User: What is the target, and which part of it does the binder sit on? These are the two sequences at the start.
Target: MKIRFAFLSLFIVVRGAVAASELGPPEGVSEEDWKAYLNLKKDRKAMLKKRFENELRIAPPLPPWKKHPDHQSGSMFWRMGVGEEYLTDYFSVYLKYASDDELKAYKLKYPAPRGWQDWYKEN
Starting binder: MSLFEIIKELLKYFYETKNYILYYIVYKIFKILAFLFGEGDEYDKFLKNNSDKIEDAKLFVYILFKKQ

The predicted pose of the binder on its target:
């Protein structure tokens, strides 16, 4: 109880201070490690965008309930390994980068069952 | 404020402050707690909305620990 309120109060104060000094690596992180992180992040993002353009746009991925129908939403399958990867690196990527027209056609072709409908909601 | 709302606020705070190690730790805790409390839908919604941030934190942790 008191710890939760203390975290929220500290959270607000630290957020303001960090916003004022956004430009360097975080405290305790070397410039070299920070640059390596930023480069890896950029390369990963570019790789996922290329995956959309070169693979997923051309052949849209089956949604999770079609790709692995034996694994319900919310199960541990989707929290690790190939299940998690499918959600984050394939299904999510298609939903993120597909045009409005492509998404409309995709959602019509693959209606979301109960447990998966939130994936089609924006926000 | 529910436990999962507090966890999500902590995750938001740790990401915004570039505390990606604590973000990753709290994320792993959230993943486990959502399973234990039968809140898989809360985890799935979070994963959908935060996959980029989760990946950022994973990459940061990998840089700091895999390199060394």
């Amino acid at each position: 109880m008191k710890i939760r309120f203390a975290f929220l109060s500290l959270f607000i104060v630290v957020r303001g201070a960090v916003a004022a000094s956004e430009l360097g690596p975080p405290e305790g992180v070397s410039e070299e490690d920070w640059k390596a992180y930023l480069n890896l992040k950029k390369d990963r993002k570019a790789m996922l965008k290329k995956r959309f353009e070169n693979e997923l746009r051309i052949a849209p991925p089956l949604p999770p309930w079609k790709k692995h129908p034996d694994h319900q939403s919310g199960s541990m399958f989707w929290r690790m390994g190939v299940g998690e990867e499918y959600l984050t690196d394939y299904f999510s990527v298609y939903l993120k980068y597909a045009s409005d027209d492509e998404l409309k056609a995709y959602k019509l072709k693959y209606p979301a069952p109960r447990g998966w409908q939130d994936w089609y909601k924006e926000n | 404020m529910s436990l999962f709302e507090i966890i999500k606020e902590l995750l938001k705070y740790f990401y915004e402050t570039k505390n990606y190690i604590l973000y990753y730790i709290v994320y792993k805790i959230f993943k486990i707690l959502a399973f234990l409390f039968g809140e898989g839908d809360e985890y799935d919604k979070f994963l959908k909305n935060n996959s980029d941030k989760i990946e950022d934190a994973k990459l940061f942790v990998y840089i700091l620990f895999k390199k060394q």

Expert: The target is a DUF3106 domain-containing protein from Alteromonadales, and the binder is a 68-residue minibinder. The site is mostly helical. Its greasy and aromatic part includes target residues Trp34, Tyr37, Leu40, Leu87 and Trp119. Around these lie basic residues (Lys41, Arg44, Arg79, Lys96) and acidic ones (Asp33, Glu84, Asp118). Every structure and every binding outcome discussed here is calculated; none is a laboratory measurement.

User: Start with Tyr20, in the binder's helix 2. Does the Y20W variant lose or gain predicted affinity relative to the starting design?

Expert: It is predicted to lose affinity. Tyr20 lies against the target's Trp34 and Tyr37, and Trp20 keeps both. Elsewhere, binder Leu47 loses Leu87 and Asp56 loses Lys41. Perhaps the bulkier tryptophan fits less comfortably, but the contacts at position 20 don't show it. The starting design remains the current lead.

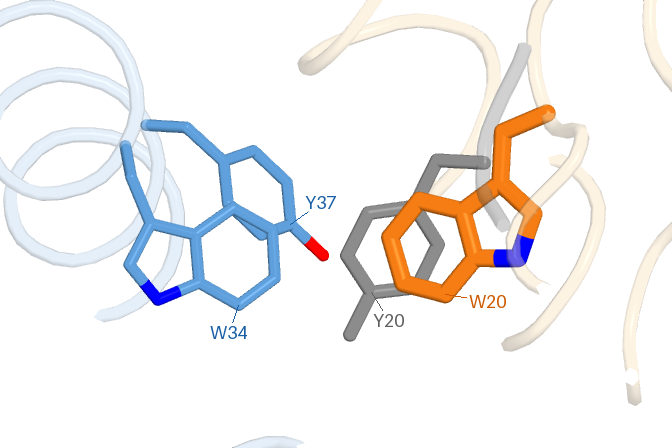
Y20W beside target residues Trp34 and Tyr37, with the old side chain in gray, the new one in orange and the target in blue. Only one of the repeated predictions is pictured each time, with dashes for its possible hydrogen bonds; some don't hold up in repeat predictions, and the text doesn't count them.

User: If K48E, K58L and K67P were made together, the first two in helix 3 and the last in the loop after it, would predicted binding suffer?

Expert: Yes, and the predicted drop is large. In the current lead, Lys48 touches Trp119 and its side chain hydrogen-bonds to the backbone of Lys121. Lys58 forms a salt bridge with Glu84, and Lys67 forms one with Asp33. The variant has no reliable modelled pose, so its new contacts can't be read. All three changes remove a positive charge, two of them from beside acidic target residues, which may be the problem. The trial can't separate them, and the lead is unchanged.

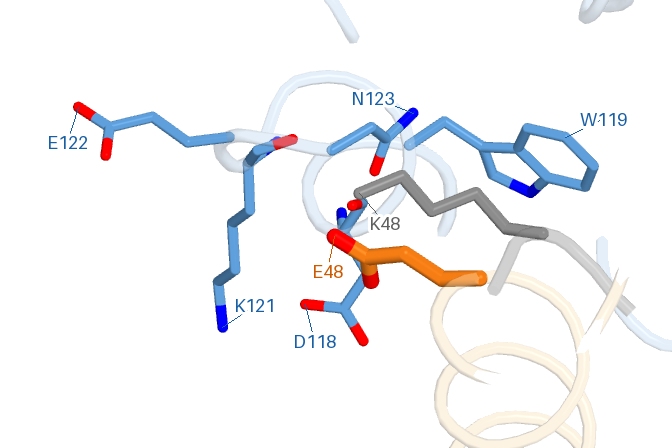
K48E, with target residues Asp118, Trp119, Lys121, Glu122 and Asn123.

User: Leu59 is also in helix 3. Does L59K reduce the binder's predicted affinity for the target?

Expert: Yes, it is predicted to reduce it severely. Leu59 nestles among the target's Tyr37, Leu40, Lys41 and Arg44. The model doesn't settle on a trustworthy placement for Lys59. The likely reason is charge: a lysine here would face two basic residues and give up a greasy contact. The current lead stands.

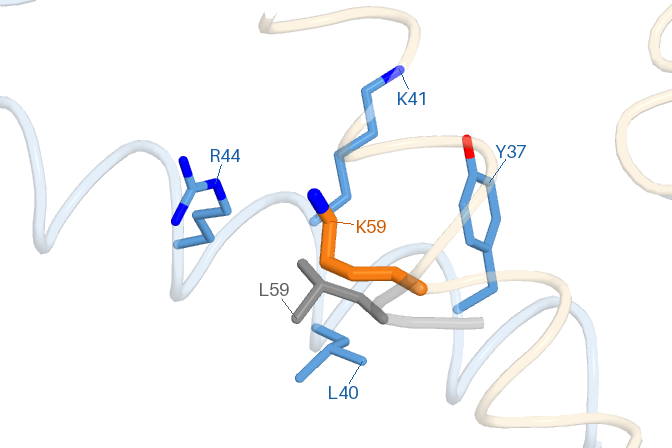
L59K, with target residues Tyr37, Leu40, Lys41 and Arg44.

User: Next come L10T and F14M in helix 1, with S51D in helix 3. Does this variant gain or lose predicted affinity against the current lead?

Expert: It is expected to lose affinity. Binder residues Leu10 and Phe14 have no steady target contact to begin with, and Ser51 only grazes Thr88. Afterwards, Thr10 just reaches the target's Phe11, Met14 rests on the target's Leu10, and Asp51 hydrogen-bonds to Ser92. Binder Leu47 loses Leu87. The new contacts outnumber the lost one, so they don't explain the result, and no single change can be blamed. The lead stays put.

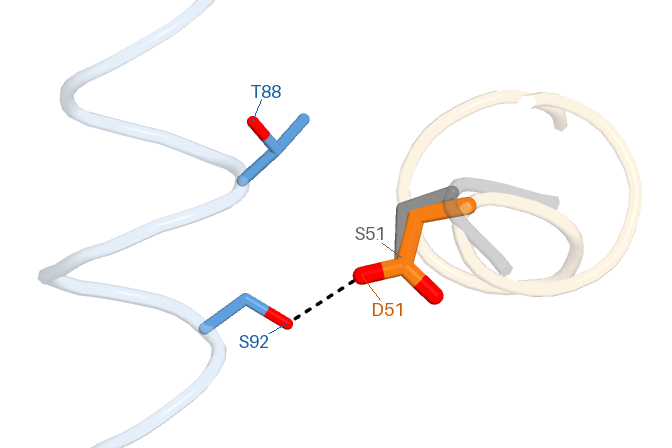
S51D, with target residues Thr88 and Ser92.

User: If F60V were made in helix 3, would predicted binding suffer?

Expert: Yes, it would suffer badly in the prediction. Phe60 packs against the target's Val29, Trp34 and Tyr37. With Val60, no dependable pose emerges. Valine is smaller and not aromatic, so it probably can't fill the space beside those two aromatic residues. The current lead is kept.

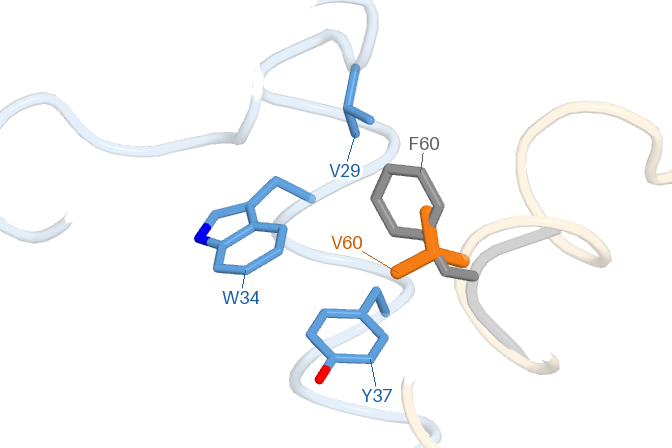
F60V, with target residues Val29, Trp34 and Tyr37.

User: Consider L11M in helix 1, A34T in helix 2 and I63V in helix 3. Does this combination reduce the predicted affinity?

Expert: No, it is predicted to raise it. Position 11 has no steady target contact before or after. Ala34 barely reaches Arg79, whereas Thr34 hydrogen-bonds to it. Ile63 touches Asp33, Ala36, Tyr37 and Leu40, and Val63 keeps all but Leu40. The new hydrogen bond is a plausible contributor, but the changes came together, so none earns the credit alone. This variant becomes the current lead, carrying all three changes.

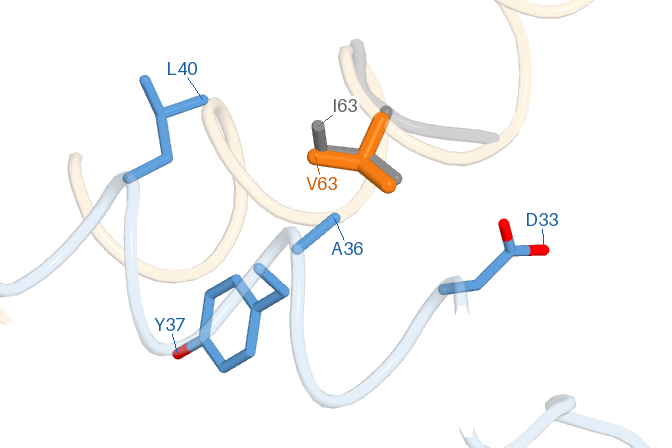
I63V, with target residues Asp33, Ala36, Tyr37 and Leu40.

User: On that new lead, does L47F in helix 3 lose or gain predicted affinity?

Expert: It is predicted to gain affinity. Leu47 packs on the target's Leu87, Thr88 and Trp119; Phe47 holds all three and adds Glu84. Binder Phe35 gives up a contact with Arg79. This is a single change, so the gain belongs to it, and the likely reason is that a larger aromatic side chain covers more of this greasy patch. L47F is carried forward into the current lead.

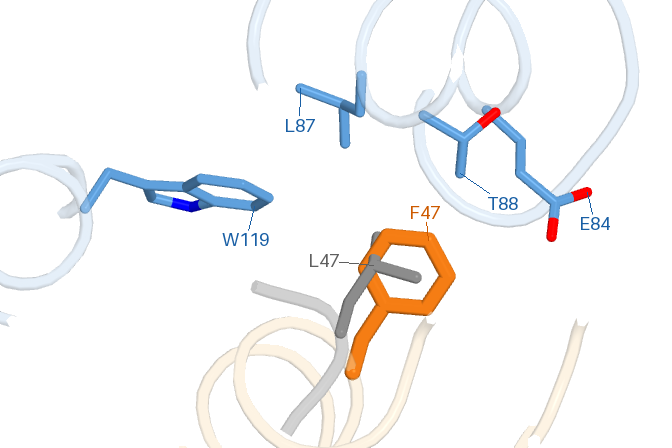
L47F, with target residues Glu84, Leu87, Thr88 and Trp119.

User: If D56K were made, again in helix 3, would predicted binding suffer?

Expert: Yes, by a wide margin. In the current lead, Asp56 touches Lys41 and forms a salt bridge with it. No believable pose is found for Lys56. Replacing an acid with a base opposite a lysine swaps attraction for repulsion, which probably accounts for the loss. The lead doesn't change.

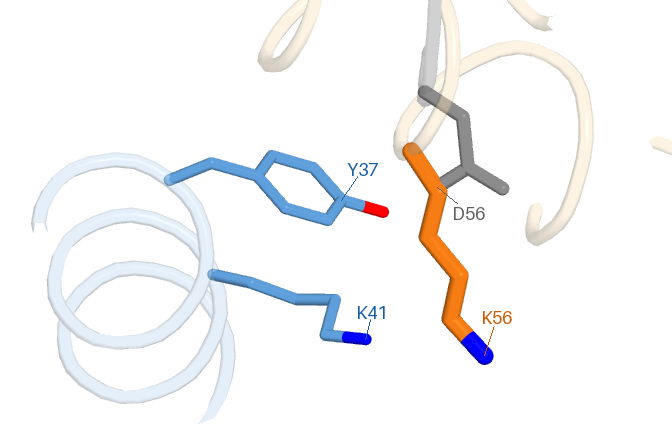
D56K, with target residues Tyr37 and Lys41.

User: Y43F, D44N and L59E all fall in helix 3. Do they reduce the predicted affinity?

Expert: Yes, they are predicted to reduce it. Phe43 still packs on Arg79, as Tyr43 does. Asp44's side chain hydrogen-bonds to the backbone of Gly74, while Asn44 merely skims Ser73, Gly115 and Trp119. Glu59 gains a salt bridge with Arg44 and keeps Tyr37 and Leu40, but loses Lys41. Lys48 also loses Asp118. The missing hydrogen bond at 44 and the less greasy side chain at 59 may both cost something, though the trial can't divide the blame. The current lead holds.

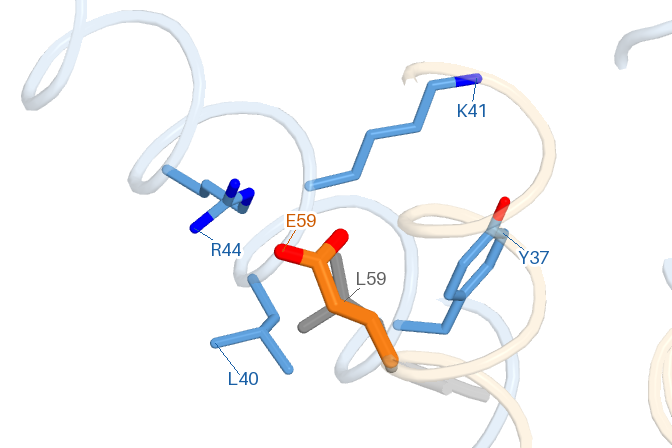
L59E, with target residues Tyr37, Leu40, Lys41 and Arg44.

User: Does V63I, which restores the original isoleucine, lose or gain predicted affinity against the current lead?

Expert: Neither; the prediction is about level. Val63 touches Asp33, Ala36 and Tyr37, and Ile63 adds Leu40 back. Meanwhile the salt bridge between Asp56 and Lys41 disappears. One plausible reading is that the two effects offset each other. The lead keeps Val63.

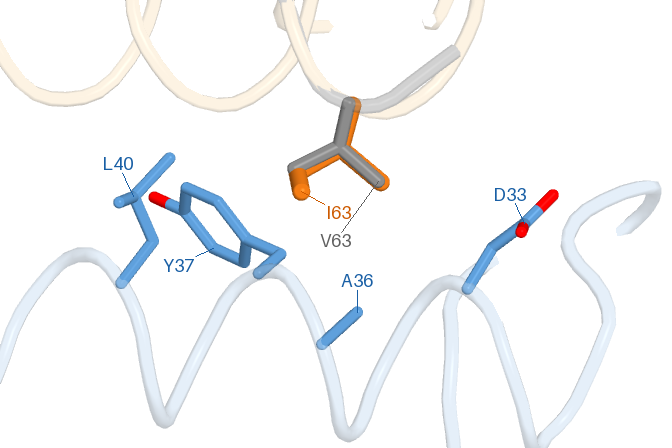
V63I, with target residues Asp33, Ala36, Tyr37 and Leu40.

User: If K18I in a loop, K31E in helix 2 and G40L in helix 3 were made together, would predicted binding suffer?

Expert: Yes, the predicted loss is large. Lys18 packs on Pro26 and Trp34. Lys31 touches Arg79 and hydrogen-bonds with it twice, once through the lysine's own backbone and once from its side chain to the arginine's backbone. Gly40 only brushes Gly74 and Arg79. The variant yields no pose worth trusting, so its contacts can't say which change does the harm. It is set aside.

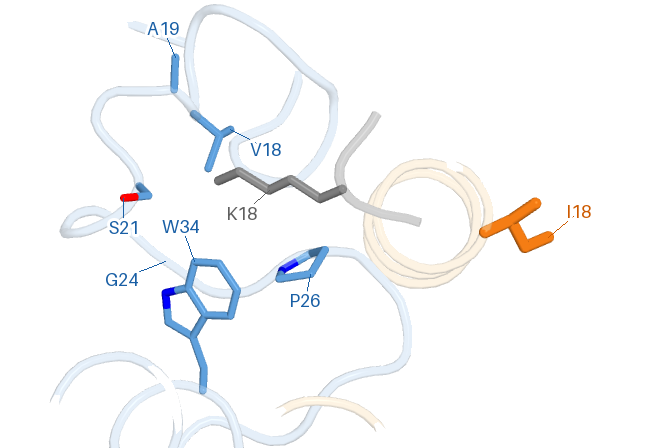
K18I, laid onto the earlier design's pose, with target residues Val18, Ala19, Ser21, Gly24, Pro26 and Trp34.

User: Does K18Q alone reduce the predicted affinity?

Expert: No, it leaves it roughly as it is. Gln18 keeps Pro26 but drops Trp34. Elsewhere, Leu59 loses Leu40, and Glu55 comes close to Glu84, a like charge. Glutamine is still polar though uncharged, so a positive charge at 18 may not be essential. The current lead retains Lys18.

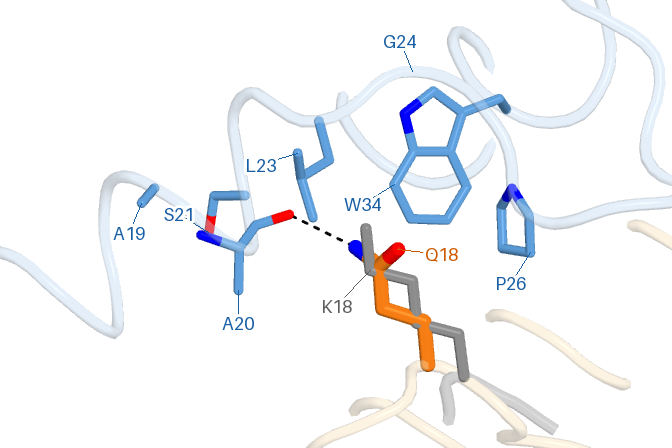
K18Q, with target residues Ala19, Ala20, Ser21, Leu23, Gly24, Pro26 and Trp34.

User: Does the variant with G40I, F47Y and K48R, all in helix 3, gain or lose predicted affinity?

Expert: It is predicted to lose affinity. Ile40 now packs on Gly74, and Arg48 keeps Asp118 and Trp119 while adding a salt bridge with Asp118. Against that, Tyr47 loses the Glu84 contact that Phe47 has, and Asp44 loses its hydrogen bond to the backbone of Gly74. Tyrosine's added polarity may suit the greasy patch less well, but the three changes can't be untangled. The lead is unaltered.

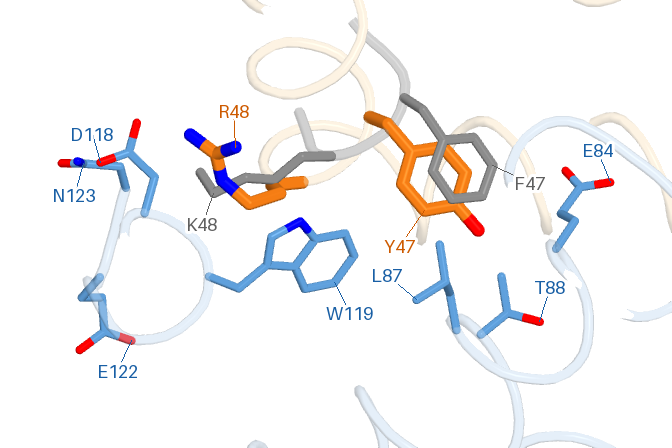
F47Y and K48R, with target residues Glu84, Leu87, Thr88, Asp118, Trp119, Glu122 and Asn123.

User: If S51I were made in helix 3, would predicted binding suffer?

Expert: No, it is expected to improve. Ser51 has no steady contact in the current lead, whereas Ile51 packs on Thr88 and Trp119. Asp52 also gains a salt bridge with Lys96, although Glu55 moves close to the like-charged Glu84. A greasy side chain probably suits the space beside Trp119 better than a small polar one. S51I joins the current lead.

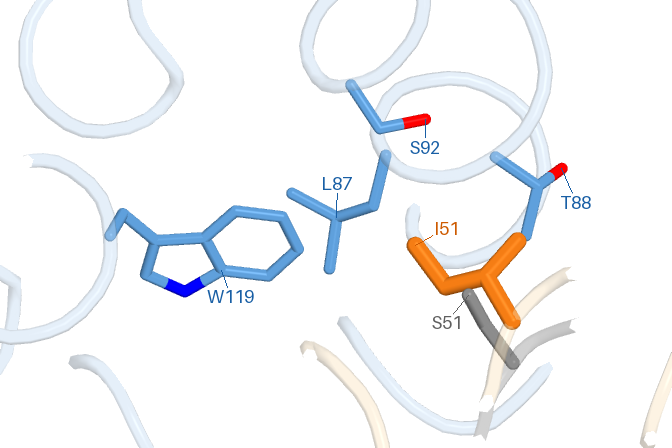
S51I, with target residues Leu87, Thr88, Ser92 and Trp119.

User: Do T34A, F47K and V63I together reduce the predicted affinity?

Expert: Yes, they are predicted to cut it sharply. Ala34 loses the hydrogen bond to Arg79. Lys47 forms a salt bridge with Glu84 but abandons Leu87, Thr88 and Trp119. Ile63 regains Leu40. Lys31's backbone hydrogen bond to Arg79 and the salt bridge between Asp56 and Lys41 also vanish. V63I made almost no difference alone, so the cost more likely comes from 34, 47 or both; a charged side chain in the greasy patch is a reasonable suspect. The lead remains.

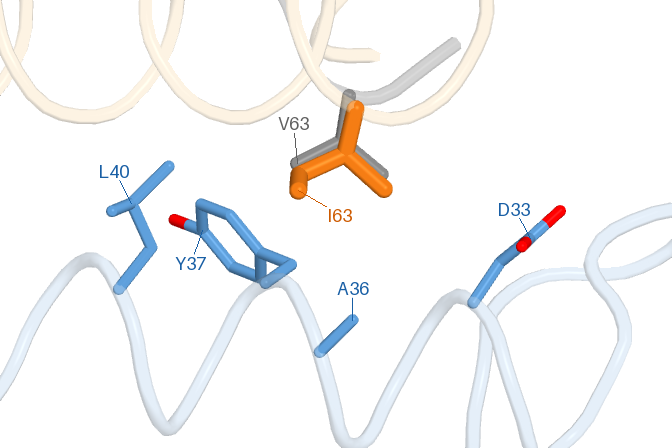
V63I, with target residues Asp33, Ala36, Tyr37 and Leu40.

User: Does the variant with Y43F, D56L and L59N, all in helix 3, lose or gain predicted affinity?

Expert: It is predicted to lose a great deal. Phe43 keeps Arg79. Leu56 still touches Lys41 but can't form the salt bridge. Asn59 holds only Leu40, where Leu59 also reaches Tyr37, Lys41 and Arg44. Lys58 loses its salt bridge with Glu84, and Tyr62 loses Leu40. Losing charge pairing at 56 and greasy contact at 59 plausibly hurts, in shares this trial can't settle. The current lead is untouched.

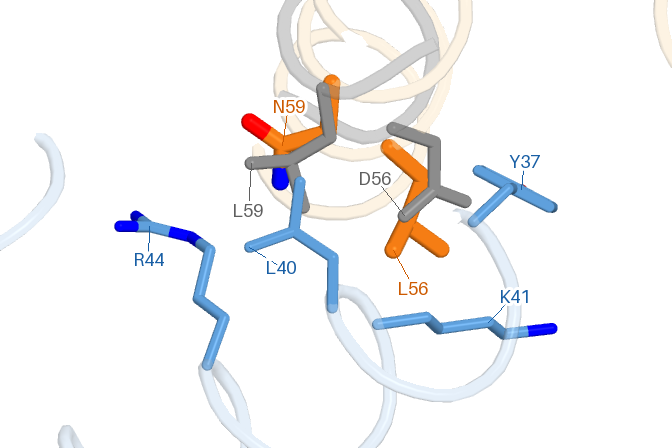
L59N and D56L, with target residues Tyr37, Leu40, Lys41 and Arg44.

User: Which design is best overall?

Expert: The best is the lead carrying L11M, A34T, L47F, S51I and I63V. Its predicted binding is far better than the starting design's, and its modelled interface is confident, though whether it really binds is unknown.
Final binder: MSLFEIIKELMKYFYETKNYILYYIVYKIFKILTFLFGEGDEYDKFFKNNIDKIEDAKLFVYVLFKKQ

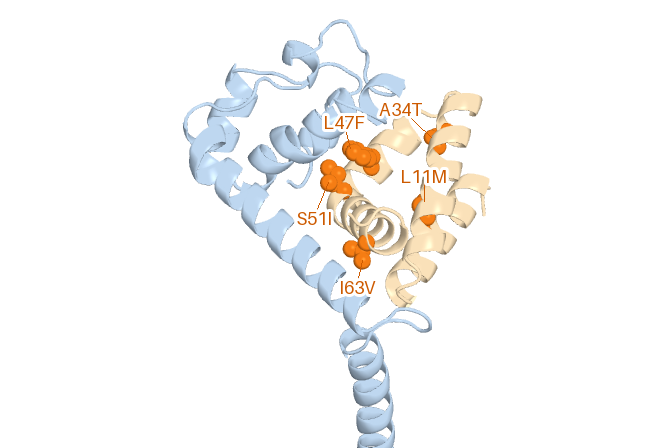
The whole final complex, with the target in pale blue, the binder in pale orange and the side chains that differ from the start as orange spheres.

User: So what does this target want from a binder?

Expert: The predictions favor a greasy core on helix 3 with matched charges around it. Position 60 wants a large aromatic for Val29, Trp34 and Tyr37. Position 59 wants a greasy side chain: lysine fails there alone, and glutamate and asparagine appear only in losing combinations. Position 47 favors phenylalanine over leucine against Leu87, Thr88 and Trp119, while tyrosine and lysine do poorly in company. Position 51 favors isoleucine over serine. Position 63 accepts valine or isoleucine, and position 20 prefers tyrosine to tryptophan.

For charge, position 56 wants an acid facing Lys41; a base there is strongly disfavored. Keeping Asp44 near Gly74, Thr34 and Lys31 near Arg79, and lysines at 58 and 67 near Glu84 and Asp33 looks sensible, but those positions changed only in groups, so that advice is tentative. Position 18 tolerates lysine or glutamine. Above all, avoid placing positive charge against Lys41 and Arg44, or shrinking the aromatic at 60.